The target is PhoU, an accessory protein of the phosphate-specific transport system in Pseudomonadota. Its binding site is a long, mostly helical surface that mixes hydrophobic patches with charged side chains.

Target sequence: MSKKVIEDDQKVNMMEVAIDEACVRIIAKWQPTASDLRLIMAISKTIAELERIGDVADKICEVALEKFSEQHQSLLVSLEDLGGHTIQMLHNVLDTFARMDLDAAIGVYLEDKKVDEEYEGIVRQLTTYMMEDPRTIPSVLTVLFCVRSIERIGDRCQNICEFIFYYLKGQDFRHLGEDFVEKVLTKGAH

The starting design is a 64-residue minibinder with two helices, the second making most of the contacts: MRSEEAIELVDRRTREVERRYRRDDDSFFDVFVGKPYVDAIVLMEFFSDELADIEERYERRFRR

The predicted pose of the binder on its target:
Amino acid sequence: MSKKVIEDDQKVNMMEVAIDEACVRIIAKWQPTASDLRLIMAISKTIAELERIGDVADKICEVALEKFSEQHQSLLVSLEDLGGHTIQMLHNVLDTFARMDLDAAIGVYLEDKKVDEEYEGIVRQLTTYMMEDPRTIPSVLTVLFCVRSIERIGDRCQNICEFIFYYLKGQDFRHLGEDFVEKVLTKGAH
Amino acid sequence: MRSEEAIELVDRRTREVERRYRRDDDSFFDVFVGKPYVDAIVLMEFFSDELADIEERYERRFRR
């Protein structure tokens, strides 16, 4: 793992602590209400999800993905598509928070279906490699675990979108699911 | 008010993501993992600003 990634991970961890402390201080000192409290709560929950994005930075995953991709060019393409998509979802979450844009948040929330489909495609590719050469099975299983961890970034982006919905609408959508979010929030926009 | 500063911050950091983690200079894994950290840092900077604004509003409202 490069020095840049290590430095940025350390900075995220330091900022999480500082932001968490600020959230607690403001709540204790000023007892904010309504949308201010909702924003503070959404911030607090979001920083926890951001810290968990580093779970993919496992050294085992780094070695397995790079080594296996060198031998399988079509897998590298598929990994670039999945990884690029999940990176873009996270960036769009950033934009959504900065702009307070409900329609953008709904778009990011629904986009995880695309990530799931790309993941399923990779599973089919990996299955084919095992059928063609059973000697690859141990490597493929390791790669599959790592790819699953990448796919889970989409889940984290969905969680963050739910916190944005909570802040903007004052409702808790965590238990209502993707279908409810799509049906209720998008139809209300029309 | 804060949304204009936040938009400008996001635009600057988007350009930083492109510069900090380049595929031809870094491995695929480092680029993939590293870009999300830059976005996280930018969002956390935004959160720090939002929390400071909230506290300032309450200090003005409840100054005694």

All structures and outcomes here are computed predictions about the interface, not measurements. Each mutant is compared with the template, the best design so far, and every substitution is in the binder.

Are p.Ile7Val, p.Val10Glu and p.Phe32His together harmful or helpful? The binder's Ile7 rests on target Arg99, Val10 on target Leu94, and Phe32 on target Gly83, Ile87 and Ile150. Harmful, the prediction says. The binder shifts, Val7 and His32 find no lasting partner, and Glu10 lies near the target's Asp101. Lost hydrophobic contact and charge repulsion may both contribute.

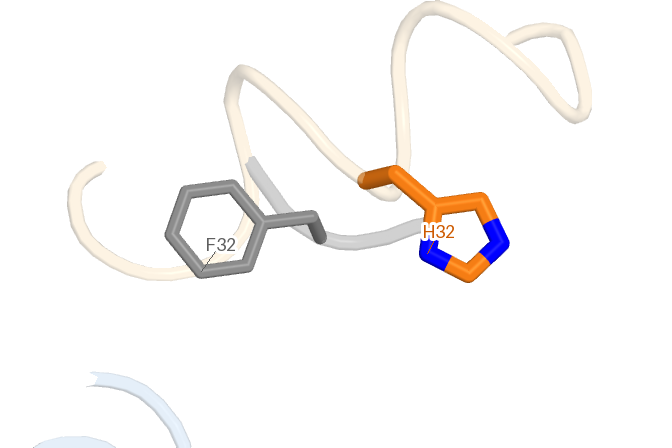
Close-up of p.Phe32His with the old binder laid onto the new pose, the old side chain gray and the new orange; target residues, blue elsewhere, are too distant to draw. Throughout, dashed lines are the polar contacts of just the one model drawn; the discussion ignores those that don't recur across predictions.

What would you expect p.Asp30Leu, p.Pro36Thr and p.Tyr37Phe to do to binding? Asp30 touches target Ser2 and Val5 near Glu62, Pro36 meets target Ile87 and Leu90, and Tyr37 hydrogen-bonds to target Asp9. Probably strengthen it, according to the model, and this mutant becomes the template. Leu30 meets target Cys61, Thr36 keeps target Leu90, and Phe37 lies among target Asp8, Asp9, Val12, Gly54 and Ala57. Removing an acid from beside another acid may help, though no substitution can be credited alone.

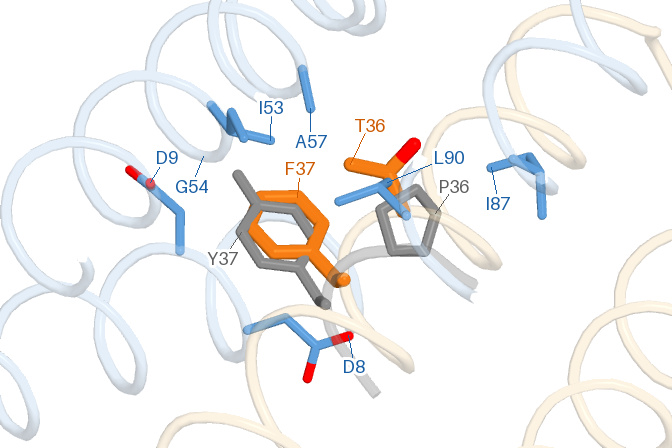
The substitutions p.Tyr37Phe and p.Pro36Thr, with target Asp8, Asp9, Gly54, Ala57, Ile87 and Leu90.

Is a mutant with p.Phe47Met, p.Tyr58Arg and p.Arg64Gln worth pursuing? Phe47 sits against target Ile43, Thr46, Ile47 and Phe97, Tyr58 engages target Trp30, Pro32, Thr33 and Asp36, and Arg64 has no stable partner. Not for predicted binding, which is about unchanged, so the template stays. Met47 loses target Ile47, Arg58 keeps only target Trp30, and Gln64 remains free. Gains elsewhere, including binder Ser48 against target Ile19, may compensate.

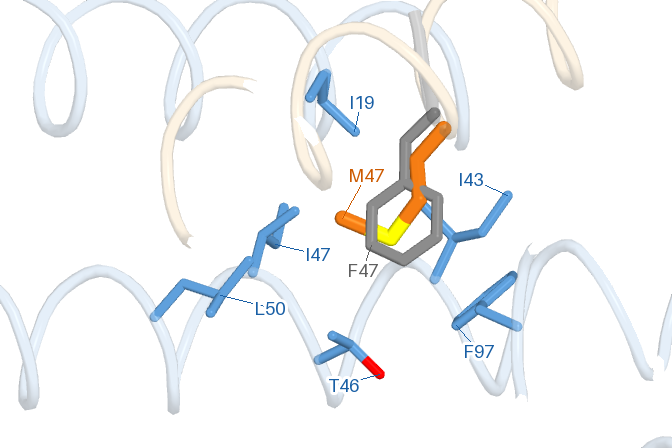
The substitution p.Phe47Met, with target Ile43, Thr46, Ile47 and Phe97.

The binder's Ala6 grazes target Leu94, while Ile7 leans on target Arg99. With p.Ala6Ile and p.Ile7Tyr, would you call the result a stronger or weaker binder? Neither: it is predicted to be comparable, and is not kept. Tyr7 hydrogen-bonds to target Asp95 and Arg99, while Ile6 remains peripheral. Binder Asp39 loses its bond to the backbone of target His91, perhaps offsetting the gain.

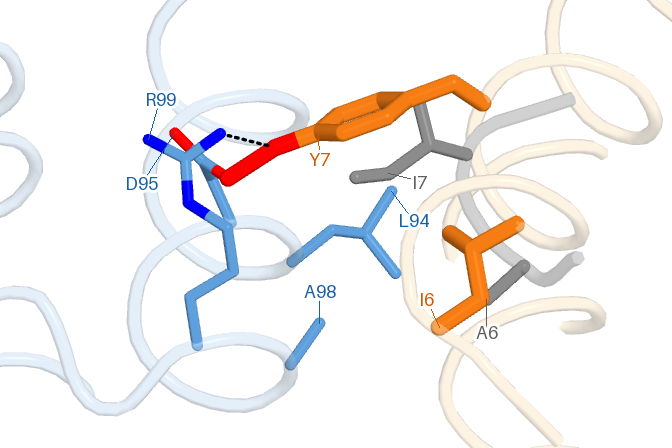
The substitutions p.Ile7Tyr and p.Ala6Ile, with target Leu94, Asp95, Ala98 and Arg99.

What happens if we go with p.Ala6Thr, p.Val33Asn and p.Phe47Tyr? Ala6 brushes target Leu94, Val33 nestles among target Val5, Ala57, Ile60 and Cys61, and Phe47 occupies the patch around target Ile43. Predicted binding gets weaker. Thr6 has no lasting contact, Asn33 retains only target Ala57, and Tyr47 loses target Ile47. A plausible cause is the cost of placing polar groups against nonpolar surfaces, which cannot replace their hydrogen bonds to water.

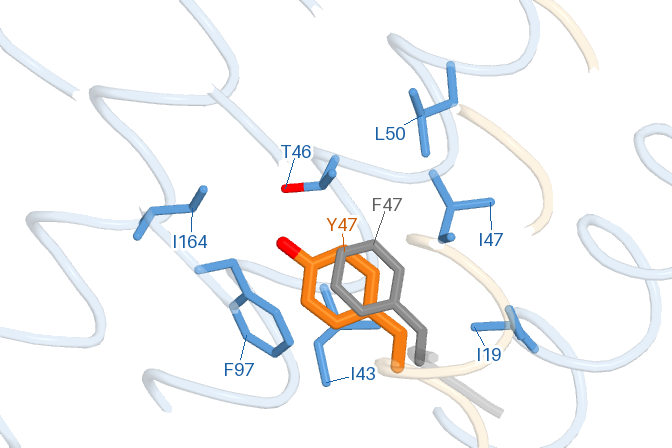
The substitution p.Phe47Tyr, with target Ile43, Thr46, Ile47, Leu50 and Phe97.

Is a mutant with p.Thr14Leu and p.Phe32Val predicted to bind more strongly? Thr14 just reaches target His91, and Phe32 is surrounded by target Ile60, Gly83, Thr86, Ile87, Ile150 and Ile153. No, it appears to bind more weakly in the model. Leu14 settles on target His91 and Leu94, but Val32 reaches only target Gly83 and Ile87. Like histidine earlier, valine probably cannot fill this hydrophobic pocket as phenylalanine does.

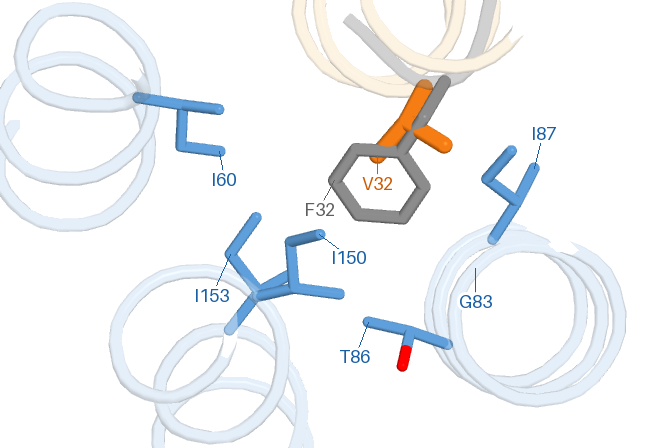
The substitution p.Phe32Val, with target Ile60, Gly83, Thr86, Ile87, Ile150 and Ile153.

Do p.Tyr21Phe, p.Phe29Leu and p.Ala40Val harm or help? Tyr21 hydrogen-bonds to target Ser2, Phe29 contacts target Ile60, Ala64, Leu79, Cys146 and Ile150, and Ala40 skims target Val12 and Leu50. Neither, by the prediction, so the template stands. Phe21 loses the hydrogen bond, and Leu29 trades target Leu79 and Ile150 for Phe68. Val40 fits more closely against target Val12, Leu50 and Ile53, which may balance the losses.

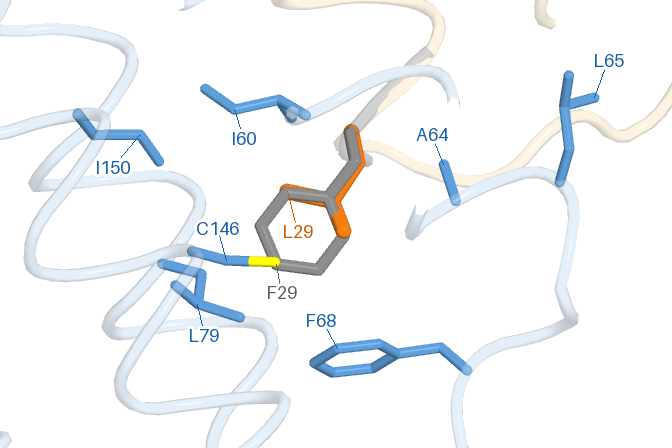
The substitution p.Phe29Leu, with target Ile60, Ala64, Phe68, Leu79, Cys146 and Ile150.

The binder's Ser3 touches target Ala98, and Phe47 still lies against target Ile43, Thr46, Ile47 and Phe97. What would you expect of p.Ser3Pro with p.Phe47Leu? Probably stronger binding, the computation suggests, and both pass into the template. Pro3 keeps target Ala98, and Leu47 keeps its patch apart from target Ile47. Binder Ser48 gains target Ile19, and binder Ile54 gains target Leu39. Leucine may let the helix settle, or proline may steady the start of the first helix; their effects are not separated.

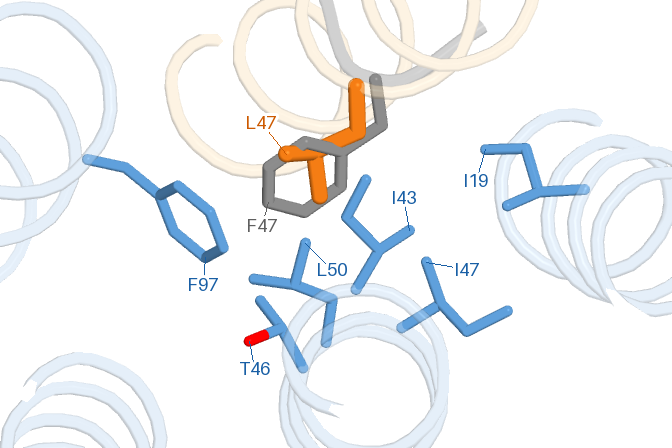
The substitution p.Phe47Leu, with target Ile19, Ile43, Thr46, Ile47 and Phe97.

Is the combination of p.Ile7Val, p.Arg20Lys and p.Glu45Gln worth pursuing? Ile7 contacts target Asp95 and Arg99, Arg20 grazes target Lys4, and Glu45 forms a salt bridge with target Lys11 while touching Met15. No, it is predicted to bind worse. Val7 and Lys20 make only glancing contact, and Gln45 keeps target Met15 without the bridge. The shorter side chain at 7 and the missing charge at 45 are both plausible costs.

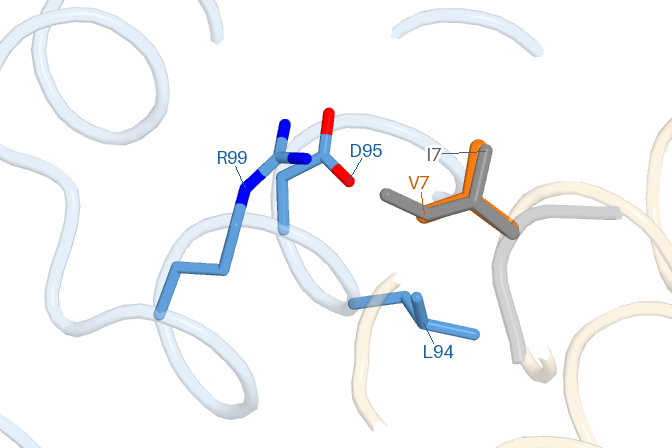
The substitution p.Ile7Val, with target Leu94, Asp95 and Arg99.

Would p.Leu30Val, p.Phe46Arg and p.Glu55Phe make a stronger or weaker binder? Leu30 bonds through its backbone to target Glu66, Phe46 covers target Phe97 and Ala98, and Glu55 pairs with target Arg25 beside Ile26. Weaker, as modelled. Val30 only brushes target Cys61, Arg46 moves to target Leu94, and Phe55 meets target Ile26 and Trp30. The new ring probably cannot repay the lost salt bridge, backbone bond and aromatic packing.

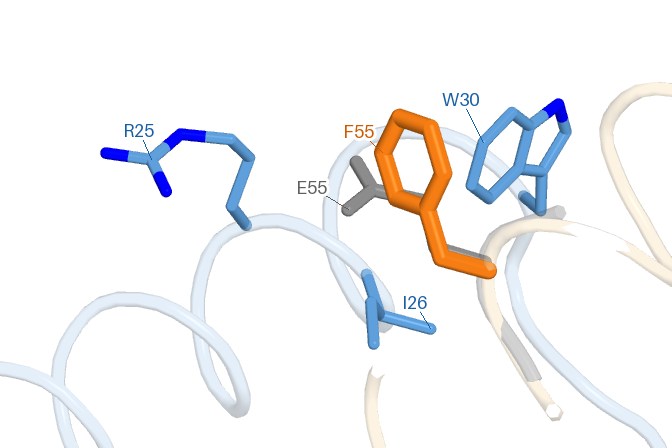
The substitution p.Glu55Phe, with target Arg25, Ile26 and Trp30.

What happens to binding with p.Ile41Glu and p.Ser48Ala? Ile41 lies against target Asp8, Lys11 and Val12, and Ser48 against target Ile19. It is predicted to weaken. Ala48 preserves its contact, while Glu41 gains a salt bridge to target Lys11 but loses target Val12 and sits near target Asp8. Repulsion and poorer packing seem to outweigh the new charge pair.

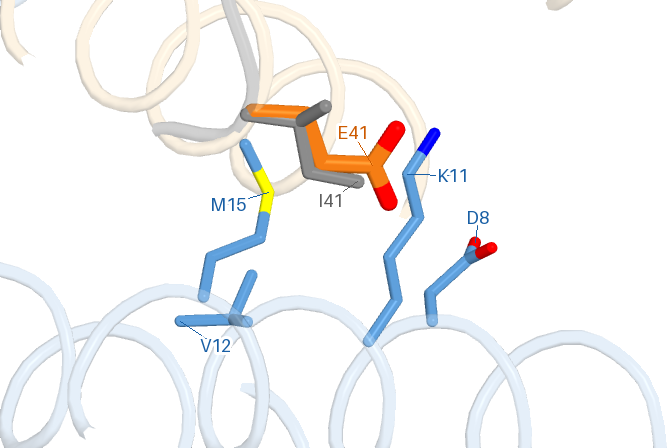
The substitution p.Ile41Glu, with target Asp8, Lys11, Val12 and Met15.

The binder's Leu51 fits among target Ile19, Cys23, Ile26 and Ile43, while Tyr58 rests on target Trp30 and Pro32 and hydrogen-bonds to Asp36. Do p.Leu51Trp and p.Tyr58Leu give tighter predicted binding? No, it appears weaker. Trp51 adds target Ala22 and Ile40, but Leu58 cannot make the hydrogen bond, and binder Met44 leaves target Ile19. Since an earlier mutant lost that bond without a net penalty, crowding by tryptophan is a reasonable suspect.

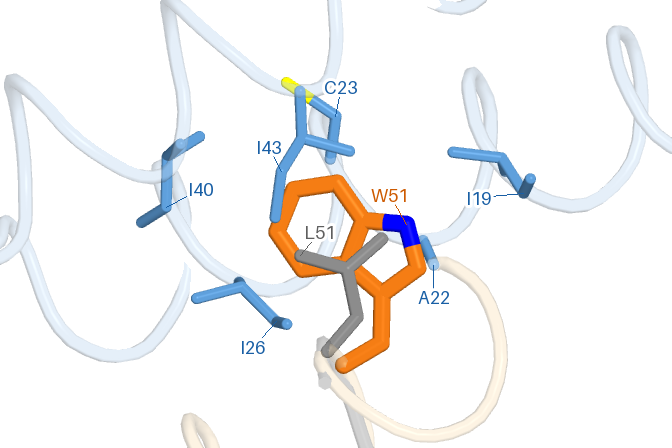
The substitution p.Leu51Trp, with target Ile19, Ala22, Cys23, Ile26, Ile40 and Ile43.

Are p.Leu30Ile and p.Glu45Tyr harmful or helpful, given Leu30's backbone bond to target Glu66 and Glu45's salt bridge to target Lys11? Harmful, to judge by the model. Ile30 touches target Met1 and Ala64 without the backbone bond, and Tyr45 lies on target Lys11 and Met15, hydrogen-bonding to the lysine. That neutral bond may be a poor replacement for a charge pair.

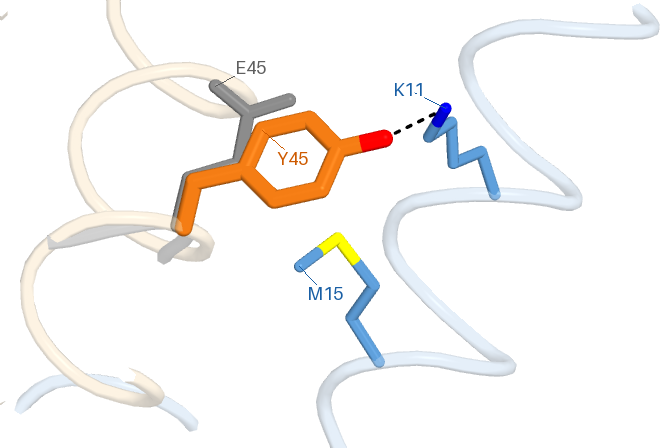
The substitution p.Glu45Tyr, with target Lys11 and Met15.

What, if anything, would you expect from p.Ala6Leu and p.Val10Glu? Both old residues skim target Leu94, and Val10 also brushes target His91. Probably weaker binding, says the prediction. Leu6 stays marginal, while Glu10 rests on target Leu94 and hydrogen-bonds to target His91. Binder Asp39 loses its own bonds to that histidine, suggesting that the new acid displaces a useful partner.

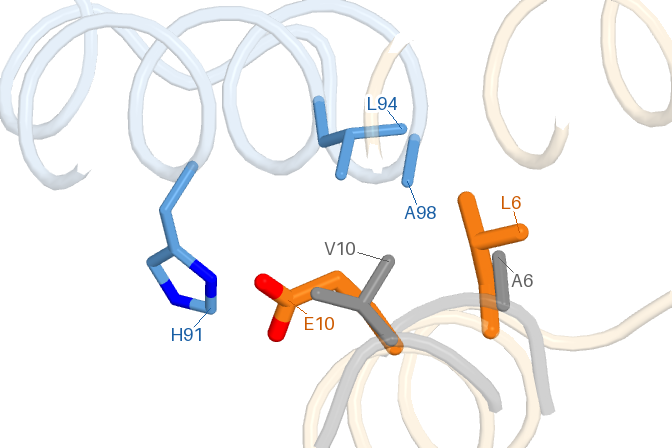
The substitutions p.Val10Glu and p.Ala6Leu, with target His91, Leu94 and Ala98.

Is a mutant with p.Glu4Asp, p.Leu47Asn and p.Ile54Leu worth pursuing? Glu4 scarcely reaches target Arg99, Leu47 contacts target Ile43, Thr46 and Phe97, and Ile54 meets target Leu39 and Ile40. Not for binding, which is computed to be about the same, so the template remains. Asn47 keeps only target Ile43, and Leu54 touches target Asp36 and Ile40. A new salt bridge from Asp4 to target Arg99 may make up for the thinner packing.

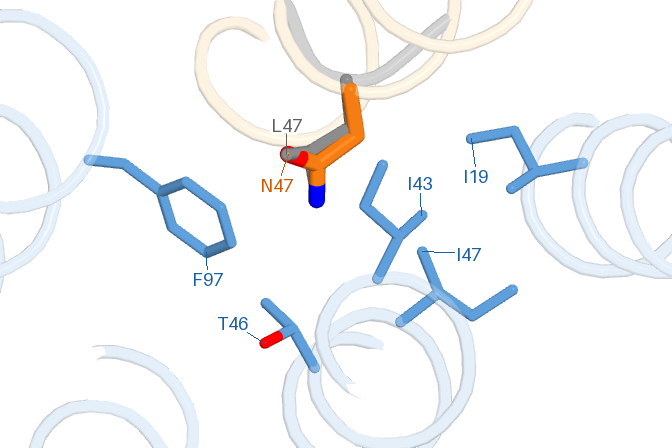
The substitution p.Leu47Asn, with target Ile43, Thr46, Ile47 and Phe97.

The best design overall carries p.Ser3Pro, p.Asp30Leu, p.Pro36Thr, p.Tyr37Phe and p.Phe47Leu. It is predicted to bind better than the starting design, and its interface is modelled with confidence.

Final sequence: MRPEEAIELVDRRTREVERRYRRDDDSFFLVFVGKTFVDAIVLMEFLSDELADIEERYERRFRR

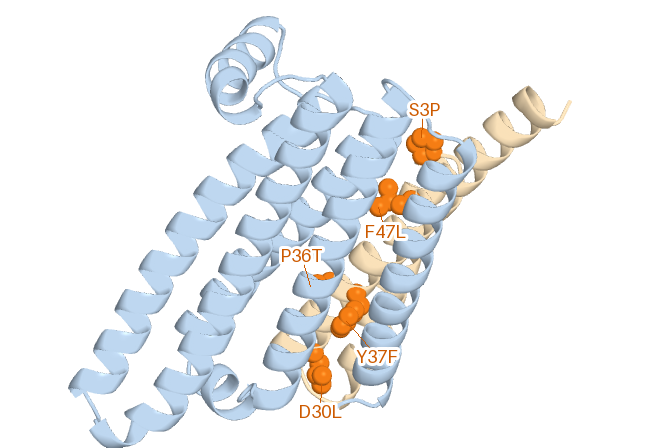
The whole final complex, with the target pale blue, the binder pale orange and the side chains that differ from the start as orange spheres.

For this target, the predictions favor a long hydrophobic face on the binder's second helix, although the substitutions come in groups and each positional preference is an inference. Binder Phe28, Phe29 and Phe32 gather around target Ile150, and both mutants that replace Phe32 fare worse. The binder's Val33, Phe37, Ile41, Leu43, Met44, Phe46 and Leu51 continue that face, with Tyr58 and Phe62 reaching target Trp30. Leucine at 30 and threonine at 36 belong to the favored combination. Position 47 needs no aromatic ring: leucine serves, and methionine and asparagine appear in mutants that hold level.

Around this face, the predictions favor keeping binder Glu45 with target Lys11, binder Glu55 with target Arg25, and binder Asp39 with target His91. They argue against shortening binder Ile7 to valine, placing glutamate at 10 or 41, putting polar side chains at 32, 33 or 46, and enlarging Leu51 to tryptophan. A new contact seems worth having only if it spares the useful ones already there.